The antibody Fv explored here covers a largely helical patch of an Smr domain-containing protein from an unclassified Chloroflexota bacterium. Exposed tyrosines and a leucine share this surface with an aspartate, a glutamine and a loop histidine. Every structure and outcome below is computed, with no measured affinity behind it.

Target: MRRKQRSKTLPSVIRTGIYSSESAGLELDLHRLTIDEALPKVDQFLYDAYVSRVYSVRIVHGKGTGVLRSAVRGYLPQHHLVKSFRLAGREEGGVGVTIVKLVDK

Starting binder: VH: EVQLVESGGGLVQPGGSLRLSCAASGFTISDYKIHWVRQAPGKGLEWVASINVRHGVKYYADSVKGRFTISADTSKNTAYLQMNSLRAEDTAVYYCARSEKNLRLDYWGQGTLVTVSS VL: DIQMTQSPSSLSASVGDRVTITCRASQSIVEFLAWYQQKPGKAPKLLIYSADTLQSGVPSRFSGSRSGTDFTLTISSLQPEDFATYYCQQSGGSKWTFGQGTKVEIK

In silico complex, binder last:
Amino acid sequence: MRRKQRSKTLPSVIRTGIYSSESAGLELDLHRLTIDEALPKVDQFLYDAYVSRVYSVRIVHGKGTGVLRSAVRGYLPQHHLVKSFRLAGREEGGVGVTIVKLVDK
Amino acid sequence: EVQLVESGGGLVQPGGSLRLSCAASGFTISDYKIHWVRQAPGKGLEWVASINVRHGVKYYADSVKGRFTISADTSKNTAYLQMNSLRAEDTAVYYCARSEKNLRLDYWGQGTLVTVSS
Amino acid sequence: DIQMTQSPSSLSASVGDRVTITCRASQSIVEFLAWYQQKPGKAPKLLIYSADTLQSGVPSRFSGSRSGTDFTLTISSLQPEDFATYYCQQSGGSKWTFGQGTKVEIK
């Protein structure tokens, strides 16, 4: 069993459904984390996704006061593995989720 | 002109503490990561710690984690390395350097010597 | 942690020789590999970043290449001023690591 994440016990791709075949990917849930806890987990998650050749991933930060959302989205442009990112559409989890595209070299 | 200047090195006994400073000029440290890299006499380079200054994200080599703390004061455009519980194997020249994201360490200081000896 | 295995540890060569130094990463680091030159008593100097991008002001006799997790620094025609120790360094992960270095001695 790979152990590093606080997610499911098996390191499987977490899917958001079958609405789009390209929505298959890993998901990181940051709910109830502080910014100081969340950003290092984002770093590890993006690296783990890249190594696993998963180039489209989901980061769940929630809506809340928007503090965590703003911190994560302000951080992503500085990350070396991030190609682009956007808020999820309604059928993809809505504005509590950011979809991140990774460099695919 | 981009410049990094280390200070605060010196002789300290094992178990002691020392704080290094890395004064930056010619750029704003909150736009970069600041790193500490050390080199023991006659040995290779060892990465020690980094801080993404704007976001406060910090990483440490396993050899120093729990003993060293990297920090920054943006009002002074200066990064710091607080070194506690020093050991003989921490004896090295300590360099500070900057990076844009994870691309490269393009500017380095000239280093400050830390000697841990009884 | 990502280990960088650099080889050789040292070499001797004549002016004009082609010199090749290699680094292997223990895991994928994408292209995030840099090469540094260090002369005695001086801070390291960046030569190559992103595996094959030459830093401004570095002579064109220096080049870098990547094949998977194998990275190579090449000096096409060794000059007397190239006597130094060379280090690779990965920045693909959150913790950075250097190779152990290659000392190049000019006869």
């Amino acid at each position: 069993m790979r152990r590093k994440q606080r997610s499911k016990t098996l390191p499987s791709v977490i899917r958001t459904g079958i609405y789009s075949s390209e929505s298959a990917g890993l998901e990181l849930d940051l709910h109830r984390l502080t910014i100081d806890e969340a950003l290092p987990k984002v770093d590890q998650f993006l690296y783990d996704a890249y190594v696993s050749r998963v180039y489209s991933v989901r980061i769940v930060h929630g809506k809340g006061t928007g503090v965590l959302r703003s911190a994560v989205r302000g951080y992503l442009p500085q990350h070396h593995l991030v190609k682009s990112f956007r808020l999820a559409g309604r059928e993809e989890g809505g504005v509590g989720v950011t979809i991140v595209k990774l460099v695919d070299k | 002109e981009v410049q990094l200047v280390e200070s605060g090195g010196g002789l300290v006994q094992p178990g002691g503490s020392l704080r290094l400073s890395c004064a930056a000029s010619g750029f704003t440290i909150s736009d970069y990561k600041i790193h500490w890299v050390r080199q023991a006499p006659g040995k290779g380079l060892e990465w020690v710690a980094s801080i993404n200054v704007r976001h406060g994200v910090k990483y440490y080599a396993d050899s120093v984690k729990g003993r060293f703390t990297i920090s920054a004061d943006t009002s002074k455009n200066t990064a710091y390395l607080q070194m506690n519980s020093l050991r003989a194997e921490d004896t090295a020249v300590y360099y500070c350097a900057r990076s844009e994201k994870n691309l490269r360490l393009d500017y380095w200081g000239q280093g400050t010597l830390v000697t841990v000896s009884s | 942690d990502i280990q960088m295995t650099q080889s050789p540890s040292s070499l001797s060569a004549s002016v004009g020789d082609r010199v090749t130094i290699t680094c292997r990463a223990s895991q994928s680091i994408v292209e995030f590999l840099a090469w540094y030159q260090q002369k005695p008593g001086k801070a390291p100097k960046l030569l190559i970043y992103s595996a094959d991008t030459l830093q401004s002001g570095v002579p064109s006799r220096f080049s870098g290449s990547r094949s998977g997790t194998d990275f190579t620094l090449t000096i096409s025609s060794l000059q007397p001023e190239d006597f130094a120790t060379y280090y690779c360094q990965q920045s693909g992960g959150s913790k950075w690591t250097f190779g152990q270095g290659t000392k190049v001695e000019i006869k």

Numbering runs sequentially along each chain, without an antibody scheme. Each variant is compared with the parent sequence, the best design so far.

Does heavy-chain H55S + light-chain G92V bind better or worse than the parent sequence? Prediction: far worse. In CDR-H2, His55 rests against target Leu39 and Tyr75 and hydrogen-bonds to Gln78, while the backbone of Gly92 in CDR-L3 bonds to target His80. The variant has no reliable pose, leaving the cause open.

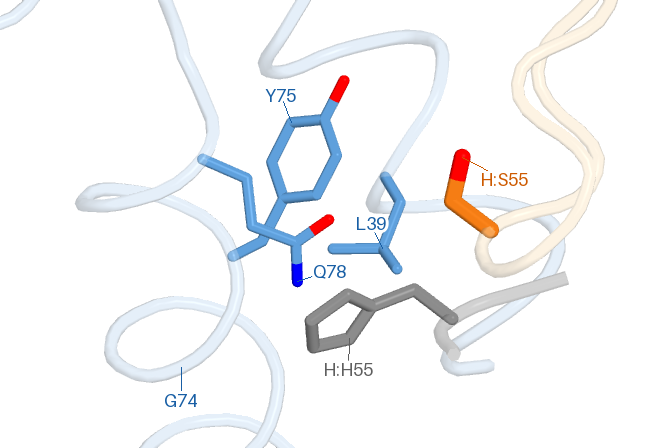
Heavy-chain H55S beside target Leu39, Gly74, Tyr75 and Gln78, with the old side chain gray, the new one orange and the target blue. Only one of the repeated predictions is pictured each time, with dashes for its possible hydrogen bonds; the text follows the consensus of the predictions, so the two can differ.

Does light-chain S91G + G93M favour binding or disfavour it? Prediction: strongly disfavours it. These CDR-L3 positions only graze target His80 and Tyr47, respectively, and the variant cannot be placed with confidence. Such faint contacts don't explain the drop.

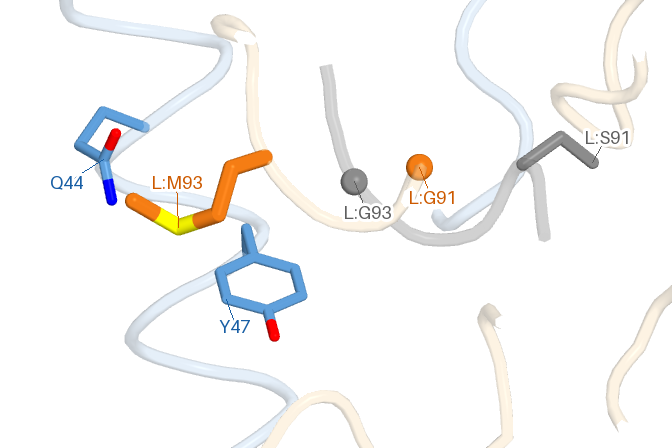
Light-chain S91G + G93M near target Gln44 and Tyr47.

Does heavy-chain H55F + light-chain E31P weaken or strengthen the association? Prediction: strengthens it. Phe55 gives up the hydrogen bond to target Gln78 but lies against Gly74 as well as Leu39 and Tyr75, a greasy patch that plausibly suits a nonpolar ring. In CDR-L1, position 31 goes from brushing target Lys105 to brushing Tyr50, and the backbone of neighbouring Val30 gains a bond to that tyrosine. Both swaps carry forward, their contributions unseparated.

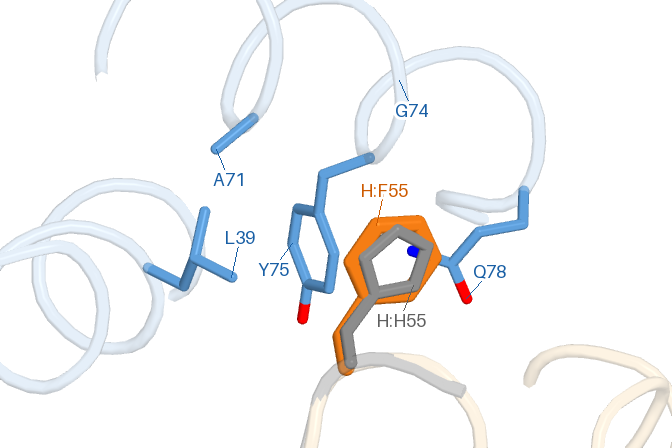
Heavy-chain H55F among target Leu39, Ala71, Gly74, Tyr75 and Gln78.

Does light-chain F32L + S91D hurt binding? Prediction: yes, badly. Leu32 keeps phenylalanine's contact with target His80 but loses Leu81, while Asp91 only skims Tyr47 and His80. Heavy-chain Asn102 and light-chain Gly92 lose their hydrogen bonds to that histidine, suggesting a disturbed fit around it.

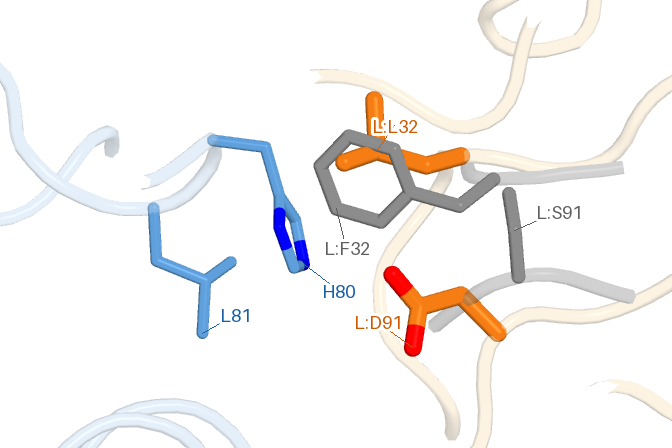
Light-chain F32L + S91D beside target His80 and Leu81.

Is heavy-chain Y59I + light-chain G92T a better or worse binder? Prediction: much worse. In CDR-H2, Tyr59 leans on target Asp43 and hydrogen-bonds to it; isoleucine has no hydroxyl and merely grazes Pro40. Thr92 keeps the backbone bond to target His80 and adds packing on Tyr47 and Tyr50, apparently to little avail.

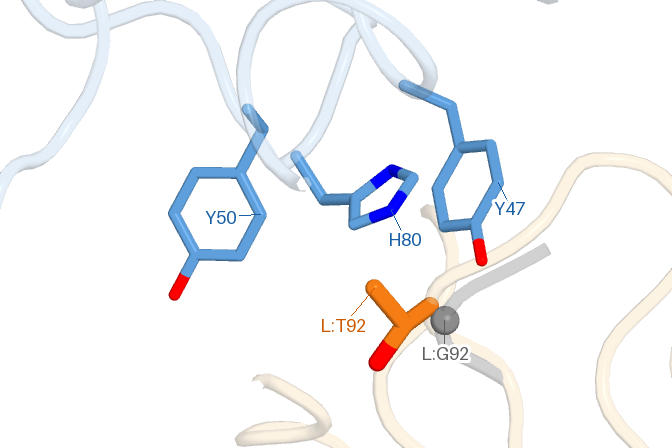
Light-chain G92T with target Tyr47, Tyr50 and His80.

Is binding favoured by heavy-chain Y59L + light-chain V30I? Prediction: no, it is strongly disfavoured. Leucine cannot supply Tyr59's hydrogen bond to target Asp43, and isoleucine adds bulk where Val30's backbone meets target Tyr50. No dependable pose emerges to show the new contacts.

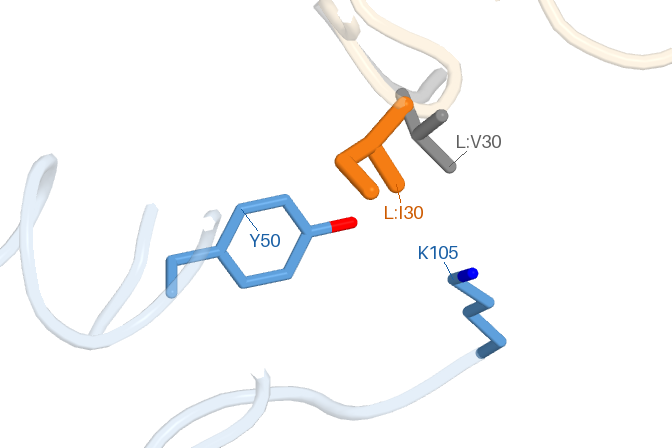
Light-chain V30I near target Tyr50 and Lys105, with the variant laid onto the parent's pose.

Does light-chain S28R + S94N loosen or tighten the association? Prediction: tightens it. In CDR-L1, Ser28 offers only a backbone bond to target Tyr47. Arginine's long side chain lies along target Tyr50 and Arg53, despite the like charge, and the residue hydrogen-bonds to Tyr50 and Tyr55. In CDR-L3, Asn94 settles against target Asp43, which serine hardly reached. Both swaps join the parent sequence.

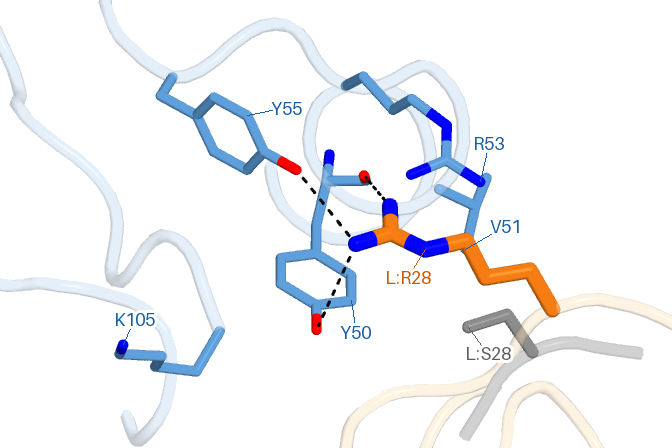
Light-chain S28R with target Tyr50, Val51, Arg53, Tyr55 and Lys105.

Does binding suffer with light-chain I29Y + G92D? Prediction: yes, it drops. Position 29 stays at the margin of the interface, and Asp92 presses on target Tyr47, which glycine only brushes. Light-chain Arg28 loses its hydrogen bonds to target Tyr50, which may outweigh the added packing.

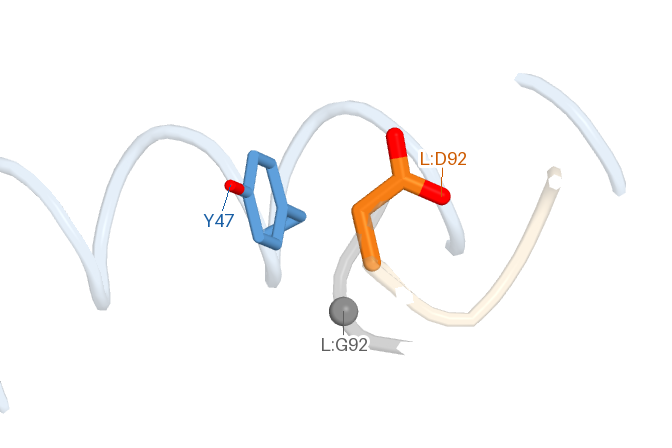
Light-chain G92D beside target Tyr47.

Does light-chain P31D bind better or worse than the parent sequence? Prediction: better. Proline's packing on target Tyr50 gives way to a salt bridge with Lys105, and heavy-chain Asn102 regains its bond to target His80. The original glutamate only brushed that lysine, so the shorter acid, in this updated loop, seems better placed. The swap is kept.

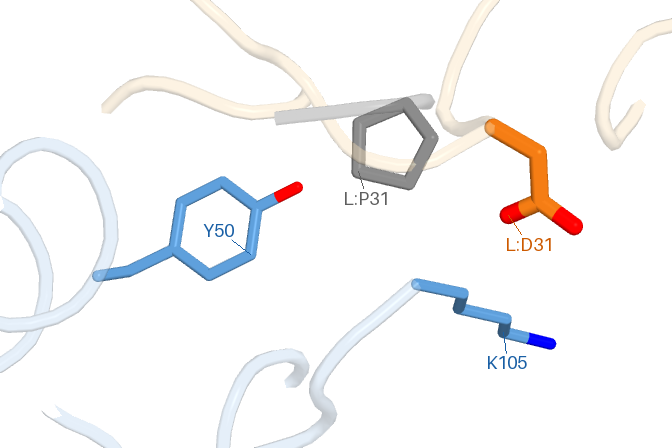
Light-chain P31D near target Tyr50 and Lys105.

Does heavy-chain N102Q + light-chain R28S favour or disfavour binding? Prediction: disfavours it. In CDR-H3, Asn102 packs against target His80 and hydrogen-bonds to it, whereas the longer glutamine makes no lasting contact. Ser28 surrenders arginine's network and only skims target Tyr47 and Val51. Either loss could be responsible.

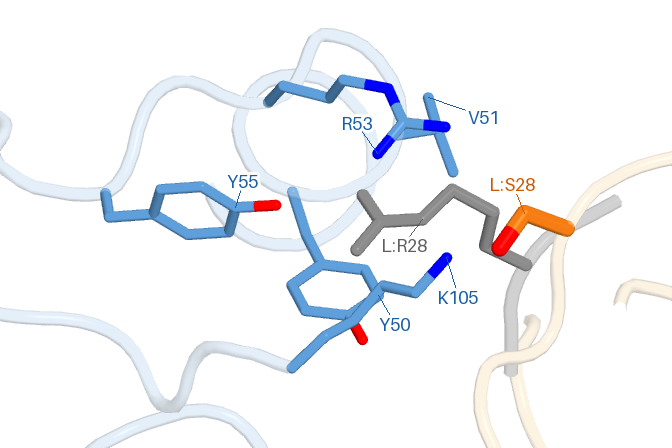
Light-chain R28S with target Tyr50, Val51, Arg53, Tyr55 and Lys105.

Does heavy-chain F55L + light-chain V30L weaken or strengthen the association? Prediction: greatly weakens it. Phe55 covers target Leu39, Gly74, Tyr75 and Gln78, while Val30 nestles against target Tyr50, Val103 and Lys105. The variant yields no trustworthy pose. Both positions stay nonpolar, so shape may matter at one or both.

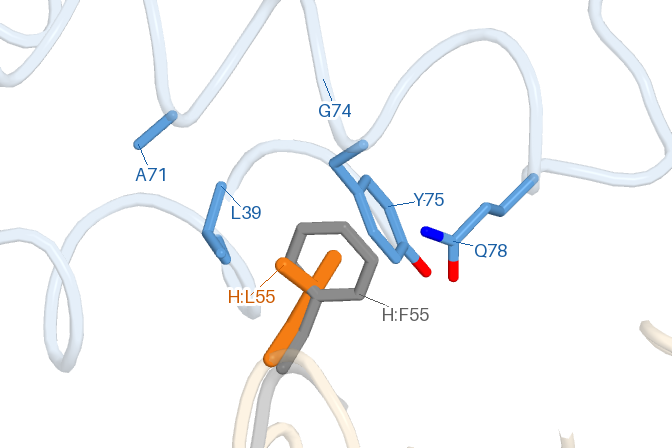
Heavy-chain F55L among target Leu39, Ala71, Gly74, Tyr75 and Gln78.

Does heavy-chain Y59R + light-chain G92Y hurt binding? Prediction: yes, severely. Arginine might seem a natural partner for target Asp43, but the binder adopts a different pose and Arg59 bonds to Gln78 instead. Tyr92 rests on target Tyr47, its backbone bonding to Tyr47 and His80. The shift makes blame hard to assign.

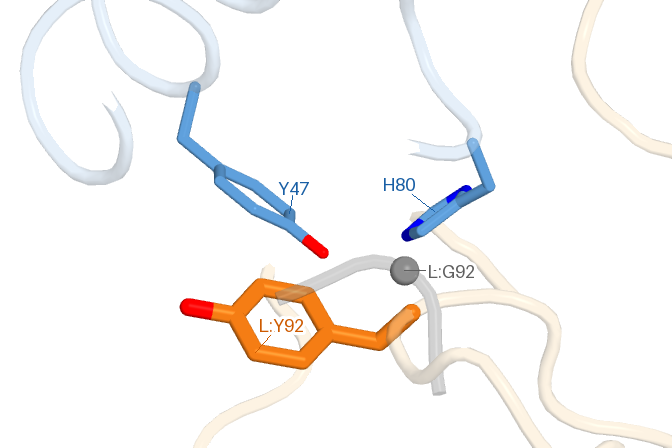
Light-chain G92Y with target Tyr47 and His80.

Does light-chain R28S + V30N bind better or worse? Prediction: worse. Ser28 hydrogen-bonds to target Tyr50 but lacks arginine's reach to Arg53 and Tyr55. Asn30 adds bonds to target Tyr50 and the Lys105 backbone, yet loses valine's contact with Val103, and light-chain Asp31's salt bridge disappears. The new bonds seem to be insufficient compensation.

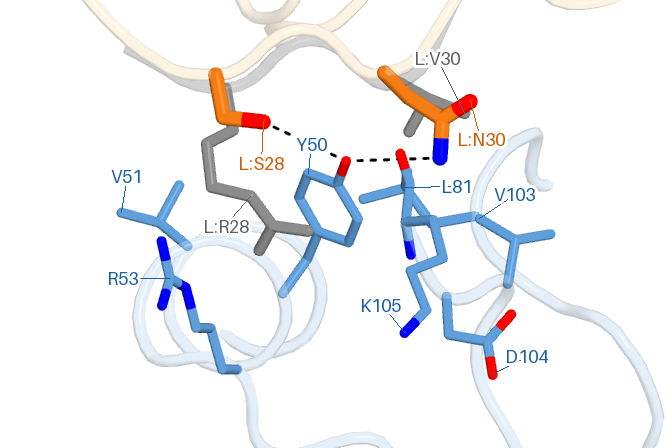
Light-chain R28S + V30N near target Tyr50, Arg53, Val103 and Lys105.

Does heavy-chain Y59L alone favour binding or disfavour it? Prediction: strongly disfavours it. Leucine holds no steady contact with the target, so both the packing and the hydrogen bond at Asp43 vanish. This isolated swap points to tyrosine's reach and hydroxyl, consistent with the isoleucine and arginine variants, which also miss that aspartate.

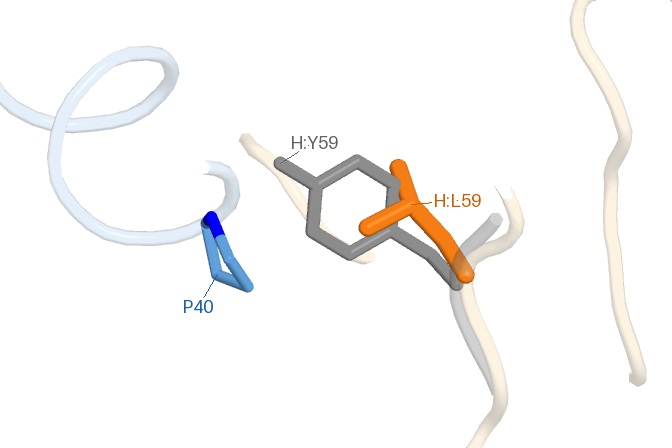
Heavy-chain Y59L near target Pro40, with the parent laid onto the variant's pose.

Does heavy-chain N102S + light-chain G93Q weaken or strengthen the association? Prediction: weakens it. Ser102 lets go of target His80, while Gln93 packs against target Tyr47, which glycine scarcely meets. Neither serine nor glutamine at 102 holds the histidine, hinting that asparagine has the right length, though neither swap was tried alone.

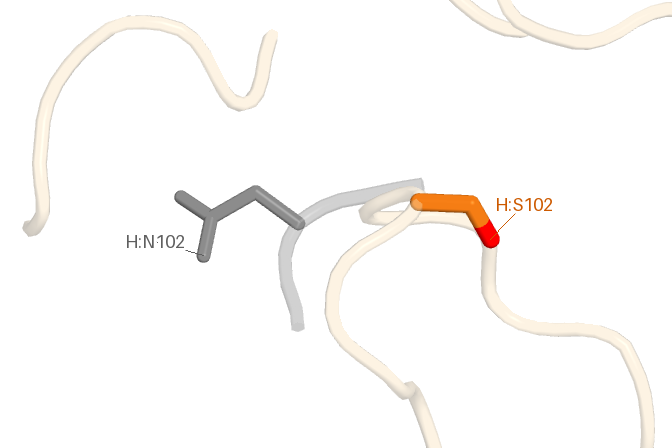
Heavy-chain N102S, with the parent laid onto the variant's pose and no target residue close enough to draw.

Does light-chain Q27M + F32M hurt binding? Prediction: no, it is essentially unchanged. In CDR-L1, Met27 trades glutamine's hydrogen bond to target Tyr47 for packing on Tyr47 and Val51. Met32 rests on target His80 as phenylalanine does, so a ring may be dispensable there. The parent sequence stays.

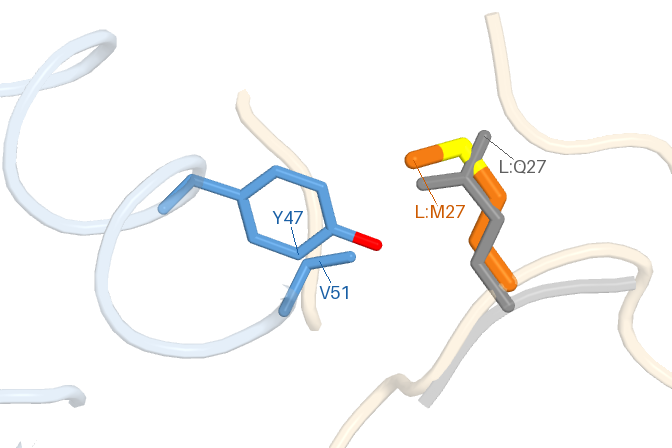
Light-chain Q27M beside target Tyr47 and Val51.

The best design carries heavy-chain H55F and light-chain S28R + P31D + S94N. It is predicted to bind far better than the starting antibody, with a confidently modelled interface.

Final binder: VH: EVQLVESGGGLVQPGGSLRLSCAASGFTISDYKIHWVRQAPGKGLEWVASINVRFGVKYYADSVKGRFTISADTSKNTAYLQMNSLRAEDTAVYYCARSEKNLRLDYWGQGTLVTVSS VL: DIQMTQSPSSLSASVGDRVTITCRASQRIVDFLAWYQQKPGKAPKLLIYSADTLQSGVPSRFSGSRSGTDFTLTISSLQPEDFATYYCQQSGGNKWTFGQGTKVEIK

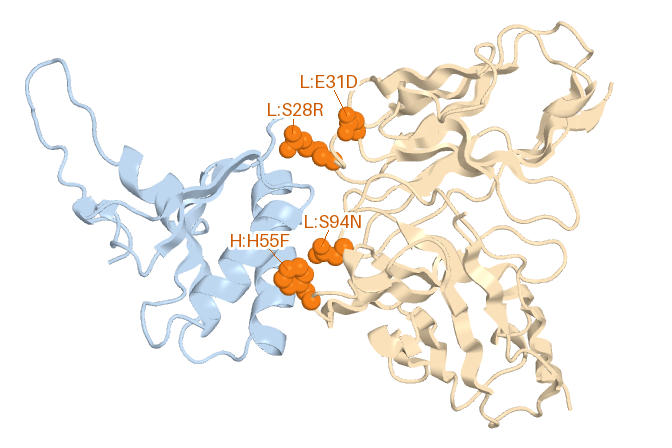
The final complex, with the target pale blue, the binder pale orange and the changed side chains as orange spheres.

So what does this target want? On the heavy-chain side, the predictions favour Tyr59 reaching target Asp43, Phe55 and Val57 covering the patch around target Leu39 and Tyr75, and Asn102 meeting target His80. On the light-chain side, they favour long, hydrogen-bonding Arg28 at target Tyr50 and Tyr55, compact Val30, and acidic Asp31 opposite target Lys105. Asn94 sits against target Asp43, and position 32 appears to accept phenylalanine or methionine against His80.

The predictions argue most directly against replacing heavy-chain Tyr59. They also discourage shortening light-chain Arg28, altering light-chain Val30 or heavy-chain Asn102, and changing light-chain Ser91, Gly92 or Gly93, although that evidence comes entirely from paired swaps.